# Mutating a nanobody against a bacterial adenylyltransferase

The nanobody covered an exposed β-strand edge and its flanking helices on the target, a molybdopterin/thiamine biosynthesis adenylyltransferase from the Rhizobium/Agrobacterium group. However plausible, the structures and binding effects described here were all computed, not measured.

Target sequence: MLAEDEHLSEASDRNAVFLSALCAGPRDLAGFQDTDFVIVGCGGLGSQIAVQLAALGAHNFFLVDGDRIDESNLNRLTWATRQDVGQLKTDRLASYLSSRFSATVLTLPEFATGSEAVRLIMAYARNPFLVLAGDNASLARQFLTAYHAFSAAFPPYLHVGYVGAHCIAGPLVARPDDACPFCNSAAEVANDSGFVAPSALANNALIAGFAVSQIAMERLTRRSILCGHRWLFDLRTGRAGLRSISKHPECKVCHP

Starting nanobody, the first running best: QVQLVESGGGLVQPGGSLRLSCAASGFSFSNSEMNWYRQVPGQGLEWVTSIDTDGSTKYADSVKGRFTVSRDNPKSTVSLQMNSLKPEDTGVYYCMALEQLNYLRLHWGQGTQVTVSS

Backbone model:
């Protein structure tokens, strides 16, 4: 009796205060807590979002990533150690989320195509919200094309990643009229052989914090400033910006 | 290295039978719920049947009484006996495992084609 009350009251009370302040009033948290958060891409940005969602009280995760932990990842994967190098990112992150937060976690460590992944996600996630955090633009395009084609009532999602050297959050797509990441040609960081994206915990955690706050606002109020926008933060100058994305009526990714 | 390898598919006439098999390796088969799914042309992925770790079974309404799932833990195999096949049963059949850890790990096979021609 007392252990259950202590388990639920202390951390949950702090989260409720934060969420009430964020949403300008108290909210029924079930809409957030009962969401199945599908994390596509479990690198520095996607995994930070997963960890921060879990800390904020999210219970259910579906982790999608085929990659293994590399030594170069250790500067941004707070849940991984050198002993984890060579193991699947989904395995180690799932173990961390379930052990640290008692989260319910499902993993998909292998899939051949984006269409295959979408079918499995839609079969197993009952109340999905998707976080698209992969660093491969071609795979992201393939995945979202399949996602939008799967059903007219596709579940909401948030894209996170990089535009040039800047880590970004957005757009969030919750309604048919919301612009998708590929409307009017959203650029991703181009990978060439001599360039390494500036990915570190410092920028990943900062952008993840903003993304998680906006996800919570959308789940609890059905509103987010990331609908139709990308948020950028320049670590050198301290400037933040919102960049509008116009819906393209004949977008080859999200056009019905 | 995790592997799920389906076999036993083929071409069969309506009313016929097939027996599918799935050989598993590289994970704890005895601690996994085993499932059969099918990809039907023009439709999405459809759950067909499951067999839990204790041997209890569940079936989709469309296959009850016609299909029987079984498992052999020592051989790490799951089988699907399909009787009274209909053209609607045509599709690619996938073996899928939900491995119980501190979380659930999903393993997916390559599929085997079943064609019921009518």
């Amino acid at each position: 009796m007392l252990a259950e009350d202590e388990h639920l009251s202390e951390a949950s009370d702090r989260n409720a205060v934060f969420l009430s302040a964020l949403c300008a009033g108290p909210r029924d948290l079930a809409g957030f807590q009962d969401t199945d958060f599908v994390i596509v891409g479990c690198g520095g940005l996607g995994s930070q979002i997963a960890v921060q969602l879990a800390a904020l009280g999210a219970h259910n995760f579906f982790l999608v990533d085929g990659d293994r932990i590399d030594e170069s990842n250790l500067n941004r994967l707070t849940w991984a150690t050198r002993q984890d190098v060579g193991q699947l990112k989904t395995d180690r992150l799932a173990s961390y989320l379930s052990s640290r937060f008692s989260a319910t976690v499902l993993t998909l460590p292998e899939f051949a195509t984006g269409s295959e992944a979408v079918r499995l996600i839609m079969a197993y996630a009952r109340n999905p919200f998707l976080v698209l955090a992969g660093d491969n633009a071609s795979l992201a395009r393939q995945f979202l094309t399949a996602y939008h084609a799967f059903s007219a009532a596709f579940p909401p999602y948030l894209h996170v990643g990089y535009v040039g050297a800047h880590c970004i959050a957005g757009p969030l797509v919750a309604r048919p009229d919301d612009a998708c990441p590929f409307c009017n040609s959203a650029a991703e960081v181009a990978n060439d052989s001599g360039f390494v994206a500036p990915s570190a915990l410092a920028n990943n955690a900062l952008i993840a914090g903003f993304a998680v706050s906006q996800i919570a606002m959308e789940r609890l109020t059905r509103r987010s400033i990331l609908c139709g926008h990308r948020w950028l933060f320049d670590l050198r100058t301290g400037r933040a910006g919102l960049r509008s994305i116009s819906k393209h009526p004949e977008c080859k990714v999200c056009h019905p | 290295q995790v592997q799920l390898v389906e076999s036993g598919g083929g071409l069969v006439q309506p009313g016929g039978s097939l027996r599918l098999s799935c050989a598993a390796s590289g994970f704890s088969f005895s601690n996994s719920e085993m499932n059969w799914y099918r990809q039907v042309p023009g439709q999405g992925l459809e759950w067909v049947t499951s067999i839990d770790t204790d041997g209890s079974t569940k079936y989709a309404d469309s296959v009850k009484g016609r299909f029987t799932v079984s498992r052999d833990n020592p051989k790490s195999t799951v089988s699907l006996q399909m009787n009274s096949l209909k053209p609607e049963d045509t599709g690619v059949y996938y073996c899928m495992a939900l491995e119980q850890l501190n979380y659930l790990r999903l393993h997916w096979g390559q599929g085997t084609q079943v064609t019921v021609s009518s």

Residues are numbered sequentially along each chain, not by an antibody scheme. Every mutation was in the binder, within its CDR3 loop unless noted.

## Step 1

Predicted binding was weaker with phenylalanine in place of both Tyr103 and Leu106. The binder's Tyr103 had hydrogen-bonded to target Asp91 and nestled against Ala94, Ser95, Val105 and Thr107. Its Leu106 had touched the target's own Leu106 and Tyr124. The variant could not be placed reliably, and neither mutation could be blamed alone.

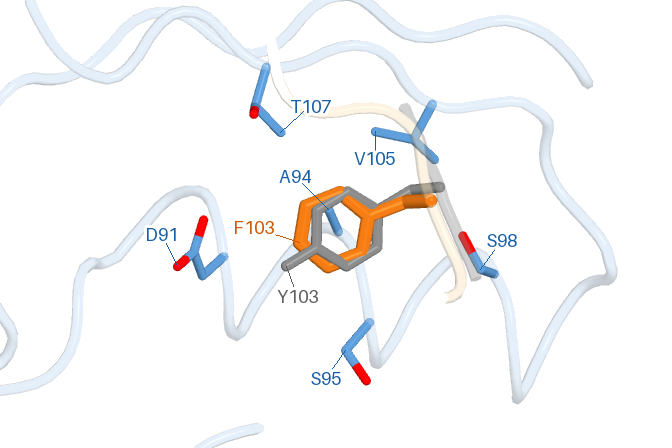
Phenylalanine in place of Tyr103 near target Asp91, Ala94 and Val105, with the old side chain gray, the new one orange and target residues blue. Each close-up shows one of several predicted models, with close polar atoms joined by dashes; the text follows the consensus of the predictions, so the two can differ.

## Step 2

With methionine in place of Tyr103, computed affinity decreased sharply, and no dependable binding geometry emerged. A flexible chain was probably a poor substitute for a flat ring between the target's helix and strand.

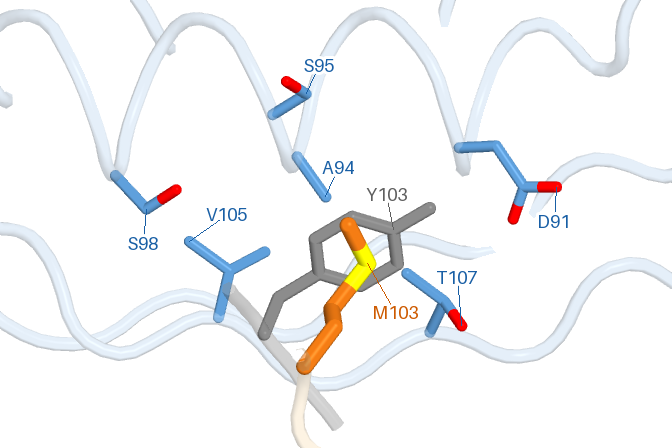
Methionine in place of Tyr103, near target Asp91, Ser95 and Thr107.

## Step 3

Introduced into the running best, leucine in place of Asn102 and phenylalanine in place of Leu104 produced essentially no change in predicted binding. Both positions kept their backbone hydrogen bonds, 102 to target Ser98 and 104 to target Val105 and Thr107, which may explain the tolerance. The new ring reached target Leu106, but the pair was not kept.

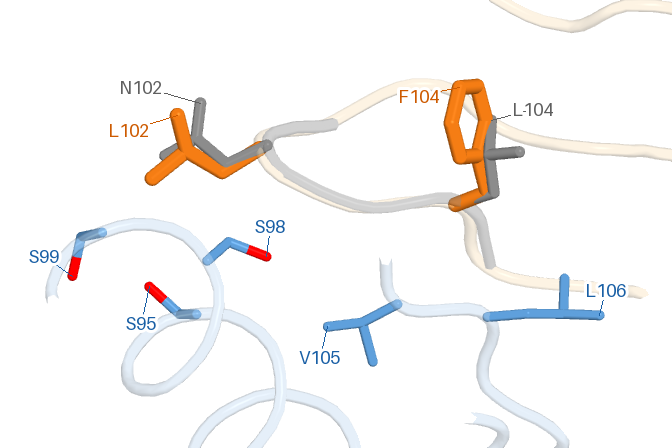
Leucine in place of Asn102 and phenylalanine in place of Leu104, near target Ser98, Val105 and Leu106.

## Step 4

Relative to the running best, isoleucine in place of Leu98 reduced modelled binding. The leucine had rested against target Tyr124. Branching closer to the backbone may have spoiled that fit, though the variant's placement was too uncertain to tell.

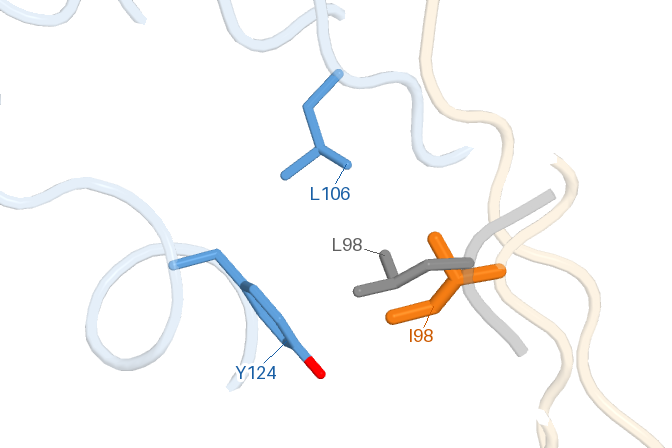
Isoleucine in place of Leu98, beside target Leu106 and Tyr124.

## Step 5

Predicted binding was much weaker with lysine in place of Arg105 and glutamine in place of Leu106. The arginine had formed a salt bridge with target Asp91 and leaned on Pro109. Lysine preserved the charge, whereas glutamine brought a polar amide to a hydrophobic patch. That made glutamine the likelier culprit, but no trustworthy complex was available to check.

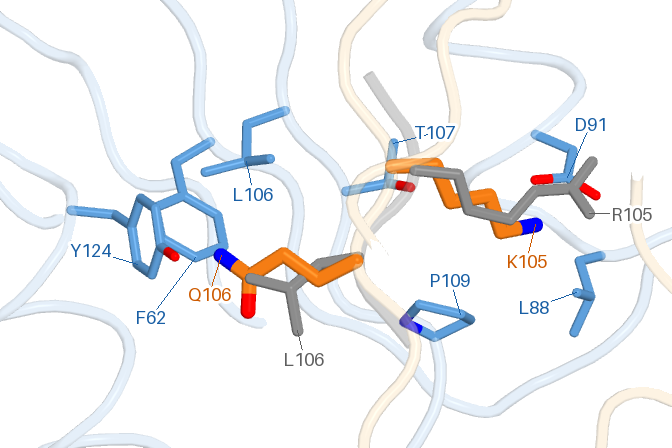
Lysine in place of Arg105 and glutamine in place of Leu106, overlaid on the earlier pose near target Asp91, Pro109 and Tyr124.

## Step 6

With isoleucine in place of Leu104 and phenylalanine in place of Leu106, expected affinity decreased steeply. Both leucines had paired with the target strand through their backbones. The reshaped side chains perhaps disturbed that pairing, although the variant's position remained unresolved.

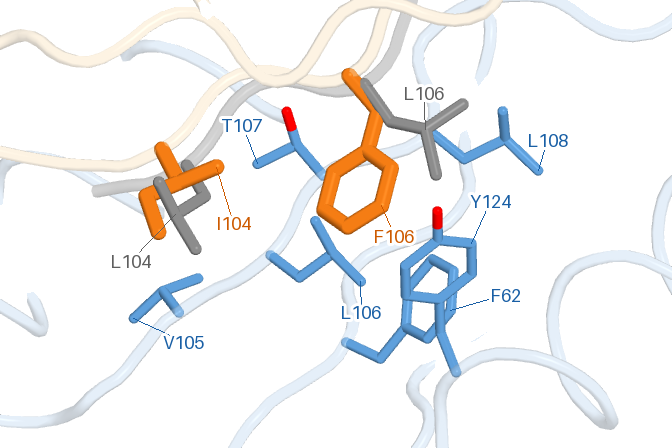
Isoleucine in place of Leu104 and phenylalanine in place of Leu106, overlaid on the earlier pose near target Val105, Thr107 and Tyr124.

## Step 7

Introduced into the running best, isoleucine in place of Met96 produced a large predicted gain in binding. Both side chains touched target Tyr124, but new framework contacts appeared: binder Leu45 met target Leu120, and binder Trp108 hydrogen-bonded to target Glu110. The stiffer isoleucine may have helped seat this whole face. This variant became the running best.

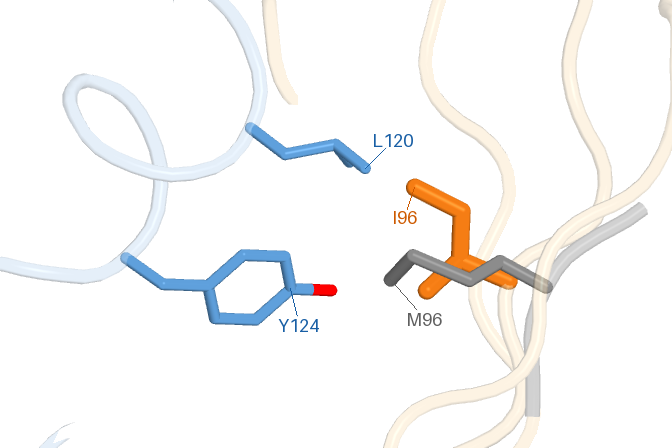
Isoleucine in place of Met96, beside target Leu120 and Tyr124.

## Step 8

Isoleucine in place of Tyr103, together with asparagine in place of Arg105, greatly reduced modelled binding. No convincing complex was found. The pair removed both the ring and the positive charge that had engaged target Asp91, and either loss could have mattered.

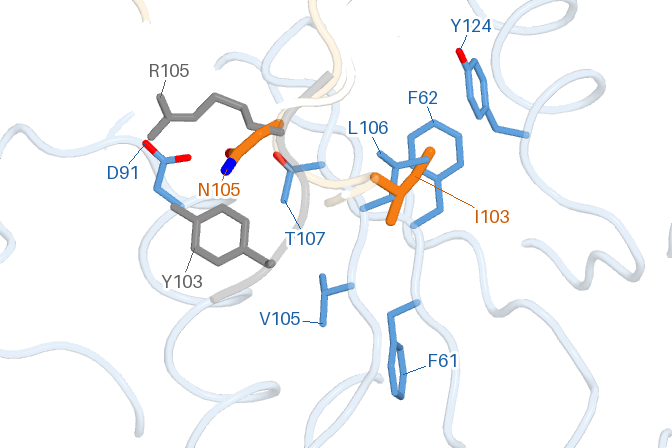
Isoleucine in place of Tyr103 and asparagine in place of Arg105, overlaid on the earlier pose near target Asp91, Val105 and Thr107.

## Step 9

Predicted binding with phenylalanine in place of Tyr103 was about the same. The hydrogen bond to target Asp91 vanished while the ring kept its packing, suggesting that the hydroxyl was dispensable. This also cast suspicion on the binder's Phe106 in step 1. The running best was unchanged.

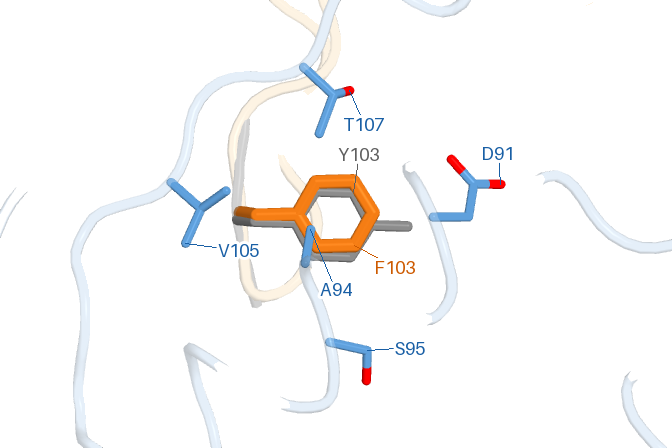
Phenylalanine in place of Tyr103, among target Asp91, Ala94, Ser95, Val105 and Thr107.

## Step 10

With methionine in place of Asn35, in CDR1, and isoleucine in place of Leu106, computed affinity decreased greatly. Methionine pressed against target Tyr124, which asparagine had only grazed, and isoleucine added contacts with target Phe62 and Leu108. Binder Gln39 gained a hydrogen bond to target Arg119, while binder Leu45 lost touch with target Ala123. These changes, mostly gains, did not explain the result.

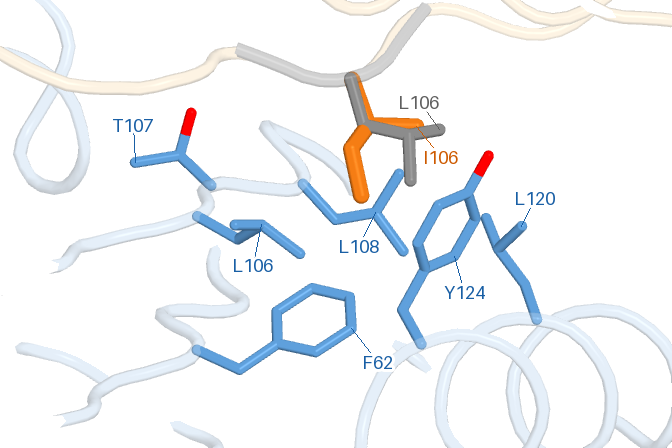
Isoleucine in place of Leu106, near target Phe62, Leu108 and Tyr124.

## Step 11

Introduced into the running best, phenylalanine in place of Tyr103 and lysine in place of Arg105 produced a gain in predicted binding. Lysine kept the salt bridge to target Asp91 and the contact with Pro109, and now also packed against Asp91. Since phenylalanine alone had been neutral in step 9, lysine probably supplied the benefit, at least beside that ring. Both mutations were carried forward.

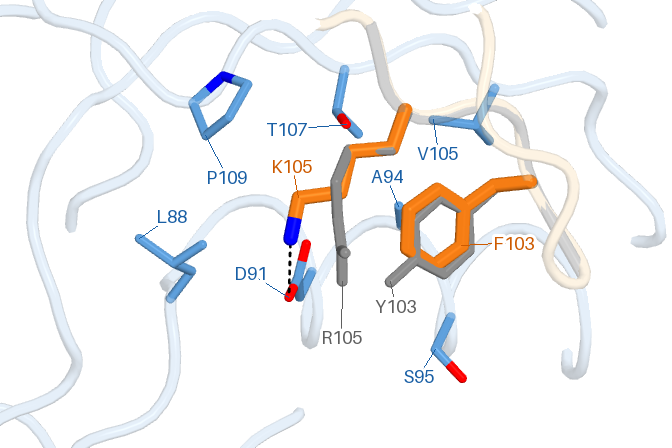
Phenylalanine in place of Tyr103 and lysine in place of Arg105, near target Asp91, Thr107 and Pro109.

## Step 12

Relative to the running best, serine in place of Asn102 and arginine in place of Leu104 improved modelled binding. The asparagine had by then been hydrogen-bonding to target Ser95 and Ser99; serine's side chain bonded to Ser98 instead, alongside the existing backbone bond. Arginine preserved the strand pairing but lost a contact that leucine had acquired with target Leu106. Both mutations were kept, their separate contributions unknown.

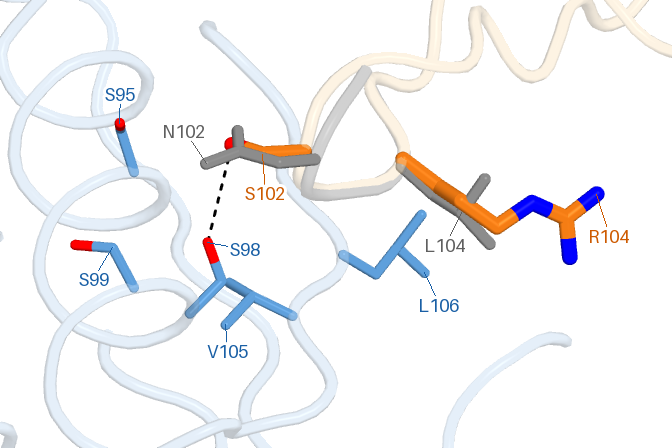
Serine in place of Asn102 and arginine in place of Leu104, near target Ser98, Val105 and Leu106.

## Step 13

Predicted binding with histidine in place of Arg104 was far weaker. The backbone bonds to target Val105 and Thr107 persisted, and binder Gln39 gained a hydrogen bond to target Arg119. The side chain evidently mattered in a way the contacts did not reveal.

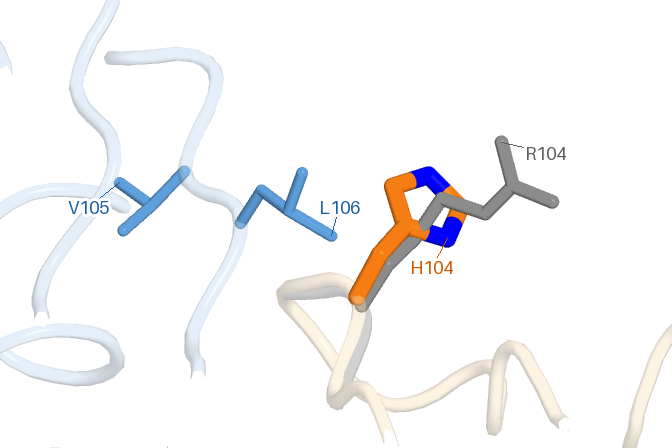
Histidine in place of Arg104, beside target Val105 and Leu106.

## Step 14

With threonine in place of Ser102 and tyrosine in place of Leu106, expected affinity decreased sharply, leaving no reliable pose. Tyrosine may have been too bulky for leucine's niche beside target Tyr124, though threonine could also have upset the bonds to target Ser98.

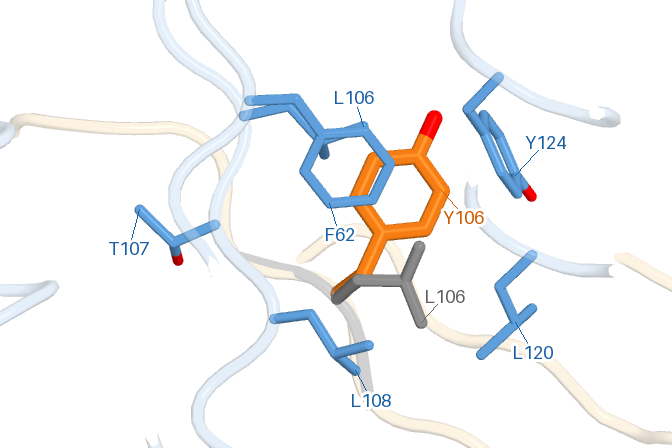
Tyrosine in place of Leu106, overlaid on the earlier pose near target Phe62, Leu106 and Tyr124.

## Step 15

Introduced into the running best, leucine in place of Arg104 and arginine in place of Lys105 produced a loss in predicted binding. Leucine regained its contact with target Leu106, while arginine kept the salt bridge but lacked lysine's packing against target Asp91. The result was consistent with steps 11 and 12, without isolating either reversion, and neither was kept.

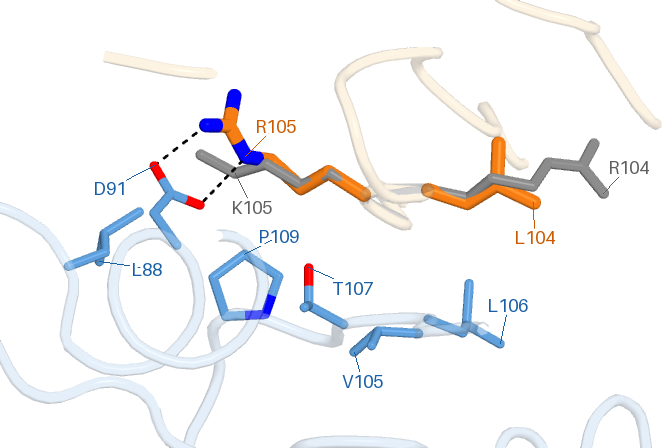
Leucine in place of Arg104 and arginine in place of Lys105, near target Asp91, Leu106 and Pro109.

## The final design

The best design overall came from step 12. It carried Ile96, Ser102, Phe103, Arg104 and Lys105, and was predicted to bind far better than the start, with a confidently modelled interface.

Final sequence: QVQLVESGGGLVQPGGSLRLSCAASGFSFSNSEMNWYRQVPGQGLEWVTSIDTDGSTKYADSVKGRFTVSRDNPKSTVSLQMNSLKPEDTGVYYCIALEQLSFRKLHWGQGTQVTVSS

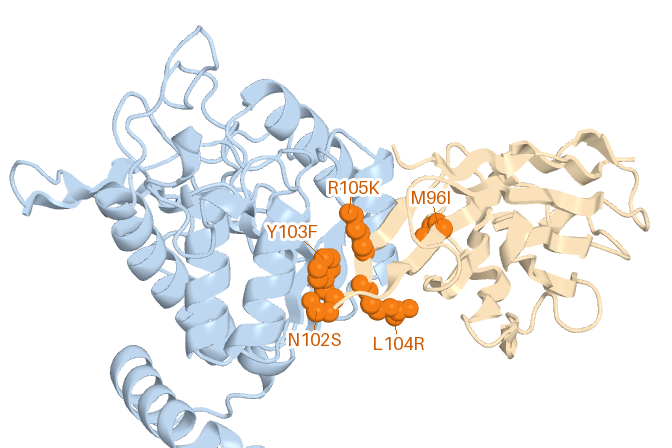
The whole final complex, with the target pale blue, the binder pale orange and side chains that differ from the start as orange spheres.

## What this target wants from a binder

The predictions favored a CDR3 whose backbone, at positions 104 and 106, paired with target Val105 and Thr107. Around that pairing, they preferred an aromatic ring at binder position 103, lysine at 105 against target Asp91, and serine at 102 combined with arginine at 104.

They also favored surrounding target Tyr124 with the binder's aliphatic Ile96, Leu98 and Leu106, plus a hydrogen bond from framework Tyr37. The binder's Gln39, Leu45 and Trp108 extended the interface along the target helix bearing Arg119 and Leu120.

The clearest things to avoid in the binder were methionine at 103, isoleucine at 98 and histidine at 104. Every variant that replaced binder Leu106 also lost predicted affinity, although each carried a second mutation. Exact side-chain shape seemed to matter more than simply adding contacts.